Single-residue changes in a minibinder

The target was the mycothiol-dependent maleylpyruvate isomerase metal-binding domain-containing protein from Actinomycetes.

Target sequence: MAFTVDDLRQLSDLTVSAWQDGIDRDWSAPAGGLTWNCLTTADHTVDTVIAPAVFLASRKLDSYPAYGIGTPGPDASPSVLVEALQTATRILVAVVREAGPDARAVIWRRPHVEIRGPADFPPRAGLELIFHAYDVCLGLGVPFDPPTDLCERLREHTRDWPMWTSPGWSSPTDDPDAWADLIRSSGRQPLPT

Starting binder: LESDSYDPEYNVAVREVGEFIRENPVGSEESLKALRAFLIKKSFQLIGVSFEELEEIADEFIR

Backbone model:
Amino acid sequence: MAFTVDDLRQLSDLTVSAWQDGIDRDWSAPAGGLTWNCLTTADHTVDTVIAPAVFLASRKLDSYPAYGIGTPGPDASPSVLVEALQTATRILVAVVREAGPDARAVIWRRPHVEIRGPADFPPRAGLELIFHAYDVCLGLGVPFDPPTDLCERLREHTRDWPMWTSPGWSSPTDDPDAWADLIRSSGRQPLPT
Amino acid sequence: LESDSYDPEYNVAVREVGEFIRENPVGSEESLKALRAFLIKKSFQLIGVSFEELEEIADEFIR
Repeated sequence: MAFTVDDLRQLSDLTVSAWQDGIDRDWSAPAGGLTWNCLTTADHTVDTVIAPAVFLASRKLDSYPAYGIGTPGPDASPSVLVEALQTATRILVAVVREAGPDARAVIWRRPHVEIRGPADFPPRAGLELIFHAYDVCLGLGVPFDPPTDLCERLREHTRDWPMWTSPGWSSPTDDPDAWADLIRSSGRQPLPT
Repeated sequence: LESDSYDPEYNVAVREVGEFIRENPVGSEESLKALRAFLIKKSFQLIGVSFEELEEIADEFIR
């Protein structure tokens, strides 16, 4: 079961819709349980979507590139940050689609440098996006409830990735409520029942 | 500290851990507990940075 570029686009569209519903809310409010406000969190989210695109496009096999593509900054308006997320998603999707099946690049460097093909870059961004989309939505007071099948594909694709082994995190399970499972596994407060 | 590459998670970690220690100098049991709580919170916010790295970053600022 794979989380694809089409899944990433769907997740990004859901995020944009939710953040747009909250466009006039107080973006200086904390993003869920984070130490950041919604503006800072949204800007970081853009950065974490664009970074995998730069990694894959660079074809670097031994390190991350010494260059990046900037974000609007946390002082930008919410509408600029929403537009930037849409743009970052389109760039990553285009980079993945353009890459041949033999393309390789560093995808993360912890616990060790890991080299992956194009298929792993959408879910790398998807983990960042799904959690921070939720964090911002908590701060704005708007609902965010990604489809169960999208969450199942993300969980299954990434189940054995090292990101789940951080202190305070836990490995995803086989809970049929895949969204609740992802949230719990990320160390966030459980979803209301 | 590794700061010569495009690593948005690590670069944020270096900046924010450094700022926290500057504002909350380590010198007591209470300040160490506060630092550990802060690093744990950062491991939730910065998905691509391990807790071991956050500890290493903090150690560089304490020295």

All structures and outcomes were computed, not measured, with each effect judged by comparing predicted interfaces.

With E16->R in the binder's first helix, predicted binding went down sharply from the starting design. The glutamate had hydrogen-bonded to target W36 and rested against it, whereas the arginine candidate could not be placed with confidence. Arginine cannot accept a hydrogen bond from a tryptophan NH, which may have been part of the cost. The start remained the current lead.

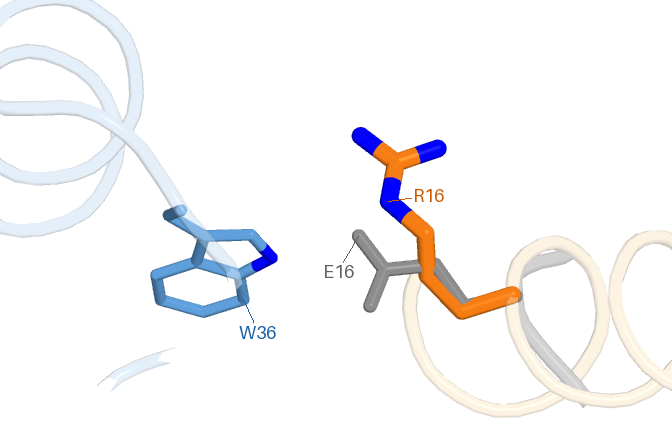
E16->R near target W36, with the variant laid onto the earlier design's pose, the old side chain gray, the new one orange and the target blue. These views use one predicted model apiece and draw its polar contacts as dashes; the text follows the consensus of the predictions, so the two can differ.

In terms of modelled binding, L46->S, in the loop after the second helix, was a step backward. The leucine had lain against target W36, and no reliable pose emerged with serine. A small polar side chain was probably a poor cover for the tryptophan ring. The change was dropped.

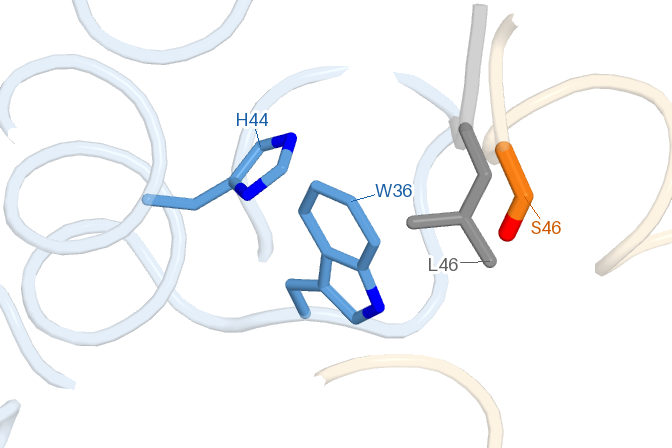
L46->S with target W36 and H44.

Relative to the current lead, Y10->Q in the first helix was predicted to bind far worse. The tyrosine had packed against target R110, while the new candidate's placement was uncertain. An aromatic ring offers arginine a broad, flat surface, and losing it may have mattered. Y10 stayed.

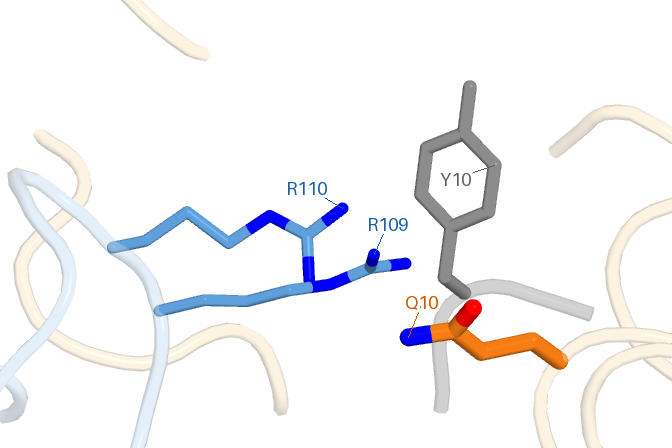
Y10->Q laid onto the earlier design's pose, with target R109 and R110.

Introduced into the first helix, E16->P was a large setback for computed binding and was not kept. Proline could not supply the glutamate's hydrogen bond to target W36, and it also tends to disrupt helices. Either could have contributed, but the modelled complex was too uncertain to separate them.

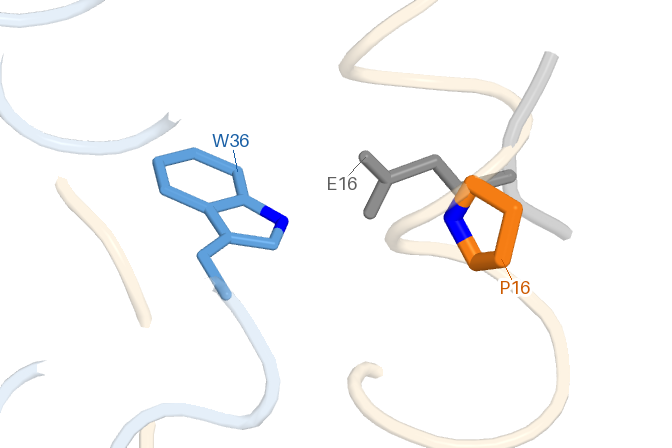
E16->P beside target W36.

As a result of L46->K, expected affinity decreased steeply. The change put a positive charge where the loop's leucine had met target W36, and no trustworthy arrangement was found. Together with the serine result, this suggested that the position needed a nonpolar side chain, and leucine was retained.

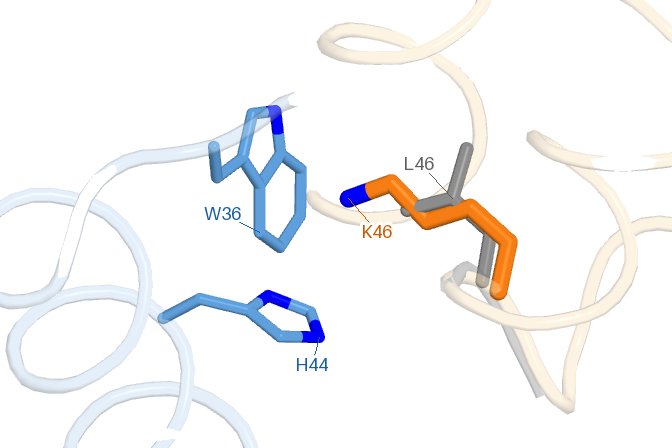
L46->K with target W36 and H44.

D4->R, when placed in the current lead, left predicted binding about where it was. In the binder's N-terminal loop, the aspartate had only grazed target A66, and the arginine found no lasting partner, which probably explained why reversing the charge mattered so little. Binder Y10 also lost its packing against target R110, so that contact alone seemed unlikely to account for the tyrosine's importance. The change was not carried forward.

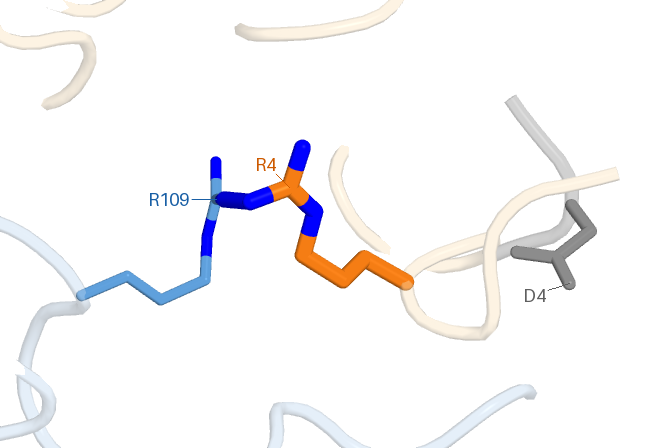
D4->R near target R109, with the old binder laid onto the new pose.

When S5->E was made in the same loop, predicted binding went up. The serine had simply rested against target Y64. Glutamate kept that contact, added a hydrogen bond to the Y64 backbone, and reached target R109, packing against it and forming a salt bridge. Its greater length and negative charge appeared to suit this arginine-bearing patch. This candidate became the current lead.

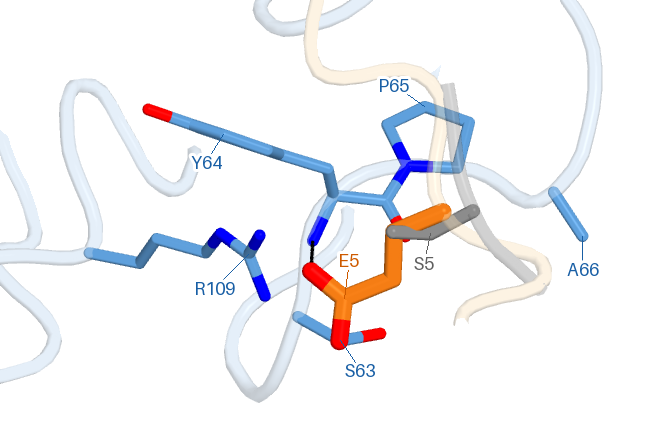
S5->E among target S63, Y64, P65, A66 and R109.

For computed binding, S50->L, in the loop before the third helix, was an improvement over the current lead. The serine had made no persistent contact, whereas leucine settled against target R110 and P111. Next door, binder F51 gained a hydrogen bond from its backbone to target S166. A proline ring and an arginine's carbon chain both offer nonpolar surface, and covering it plausibly helped. L50 was carried forward with E5.

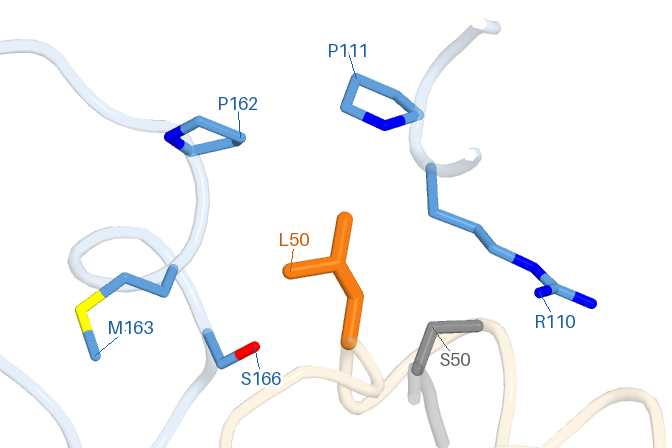
S50->L with target R110, P111, P162, M163 and S166.

Compared with that lead, E53->A in the third helix was expected to bind far worse. The glutamate had lain against target R110 and formed a salt bridge with it. Alanine had neither the reach nor the charge to do so, and the candidate lacked a dependable pose. The charge pair therefore looked important, and E53 stayed.

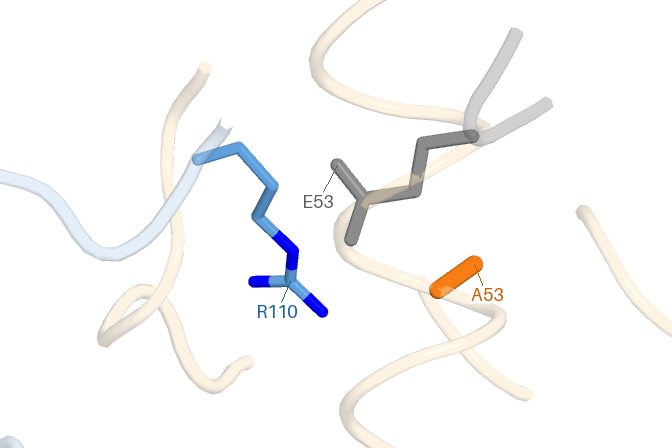
E53->A laid onto the earlier design's pose, beside target R110.

Introduced into the second helix, F44->Q improved predicted binding. The phenylalanine had packed against target G168, W169 and G187, with its backbone hydrogen-bonded to target R188. Glutamine gave up the W169 contact, kept the others and added a hydrogen bond to the G168 backbone. Binder S43 also gained a hydrogen bond to the backbone of target P167, and binder I47 gained packing against target M163. The accessible backbone of this target loop seemed to favor an amide over a ring. Q44 joined E5 and L50 in the current lead.

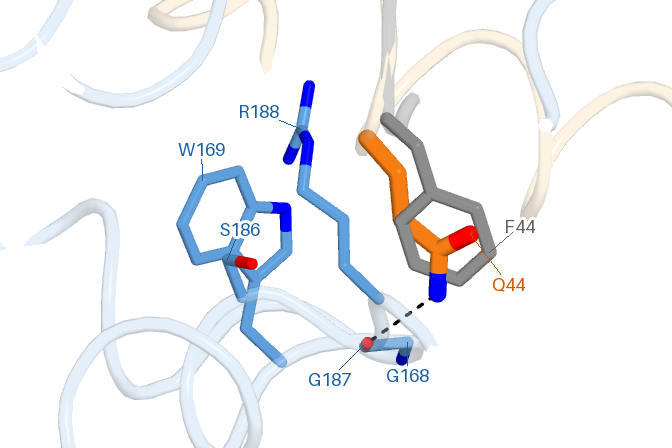
F44->Q among target G168, W169, S186, G187 and R188.

After Q44->P, modelled affinity fell a long way. Proline could not reproduce the glutamine's hydrogen bond to target G168, and it may have distorted the helix that presented the neighboring interface residues. With no convincing complex to inspect, this remained an inference. Q44 was kept.

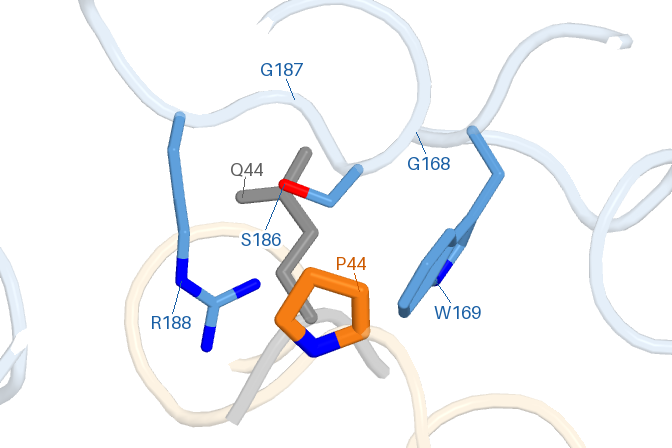
Q44->P laid onto the earlier design's pose, with target G168, W169, S186, G187 and R188.

Y10->D, placed in the current lead, shifted predicted binding very unfavorably and was discarded. In this lead the tyrosine only brushed target R109 and R110, and the aspartate candidate had no secure placement, so the contacts did not explain so large a loss. Since glutamine had also fared badly, the ring may have supported the binder's own shape.

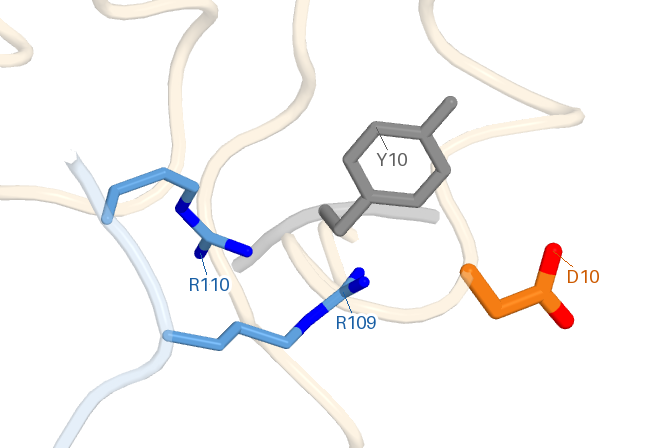
Y10->D laid onto the earlier design's pose, near target R109 and R110.

With L50->S, which restored the starting residue, computed binding went down. The leucine had by then been packing against target R110, P111 and P162, while serine only skimmed target R110 and S166. Packing was also lost between binder Q44 and target G168, and between binder I47 and target M163. Leucine seemed to help seat this whole stretch, and it stayed.

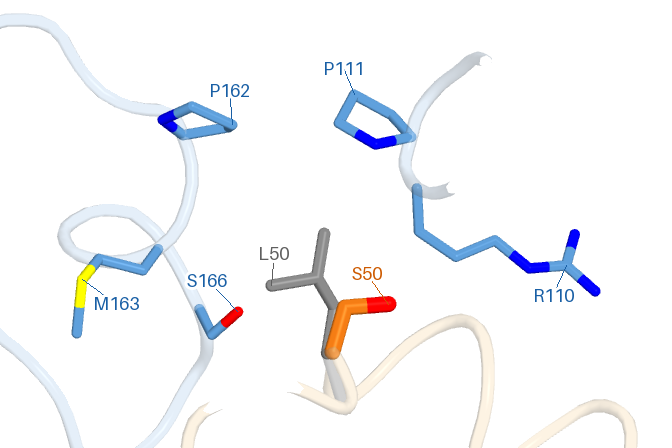
L50->S with target R110, P111, P162, M163 and S166.

In terms of expected binding, I47->K, in the loop after the second helix, was a long step backward. The isoleucine had nestled among target E128, F131, H132, M163 and W169, and the lysine candidate could not be positioned reliably. Burying a charge in this largely nonpolar pocket was probably costly, even with E128 nearby. The current lead stood.

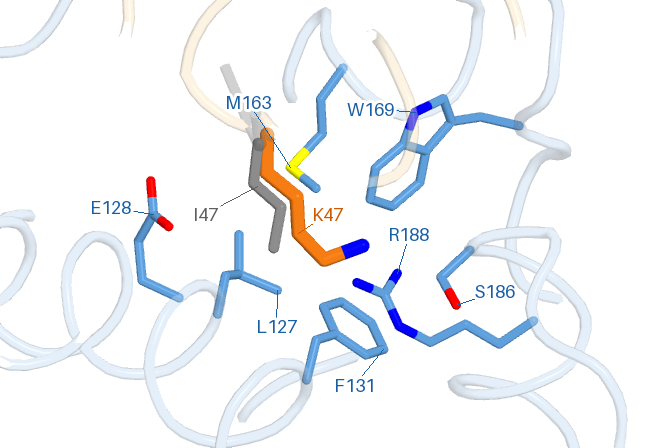
I47->K laid onto the earlier design's pose, among target L127, E128, F131, M163, W169, S186 and R188.

As a result of E16->T, predicted affinity decreased. The glutamate's hydrogen bond to target W36 disappeared, and the shorter threonine made no consistent contact. Binder E9 gained packing against target H44, but binder E5 stopped packing against target R109, binder D7 lost its salt bridge to target R110, and binder S43 lost its hydrogen bond to target P167. As with arginine and proline, the result suggested a need for a hydrogen-bond acceptor able to reach W36. E16 was retained.

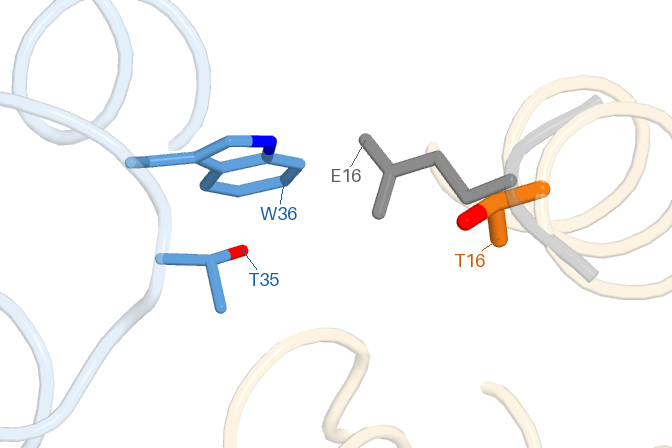
E16->T beside target T35 and W36.

The best design overall carried S5->E, F44->Q and S50->L. It was predicted to bind far better than the start, and its interface was modelled with confidence.

Final binder: LESDEYDPEYNVAVREVGEFIRENPVGSEESLKALRAFLIKKSQQLIGVLFEELEEIADEFIR

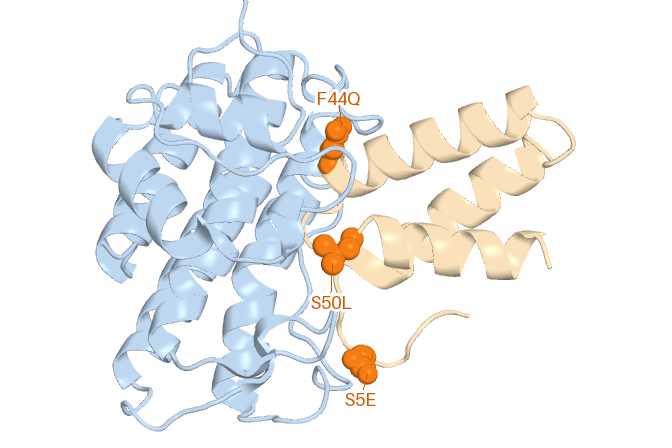
The whole final complex, with the target pale blue, the binder pale orange and the side chains that differ from the start as orange spheres.

Overall, the predictions favored acidic binder residues facing the target's arginines, with E5 at R109 and E53 at R110. They favored nonpolar side chains at binder L46 against target W36, at binder I47 in the pocket around target F131, M163 and W169, and at binder L50 against target R110, P111 and P162. Long hydrogen-bonding side chains did best at binder E16, reaching target W36, and binder Q44, reaching the backbone of target G168. Tyrosine was preferred at binder position 10 for reasons the contacts left unclear, while position 4 tolerated a charge reversal. Binder Y6, D7 and Q45 also made extensive modelled contacts but were never varied. The predictions argued against proline at helical positions 16 and 44, positive charge at 16, 46 and 47, and shortening the side chains that reached target W36 or R110.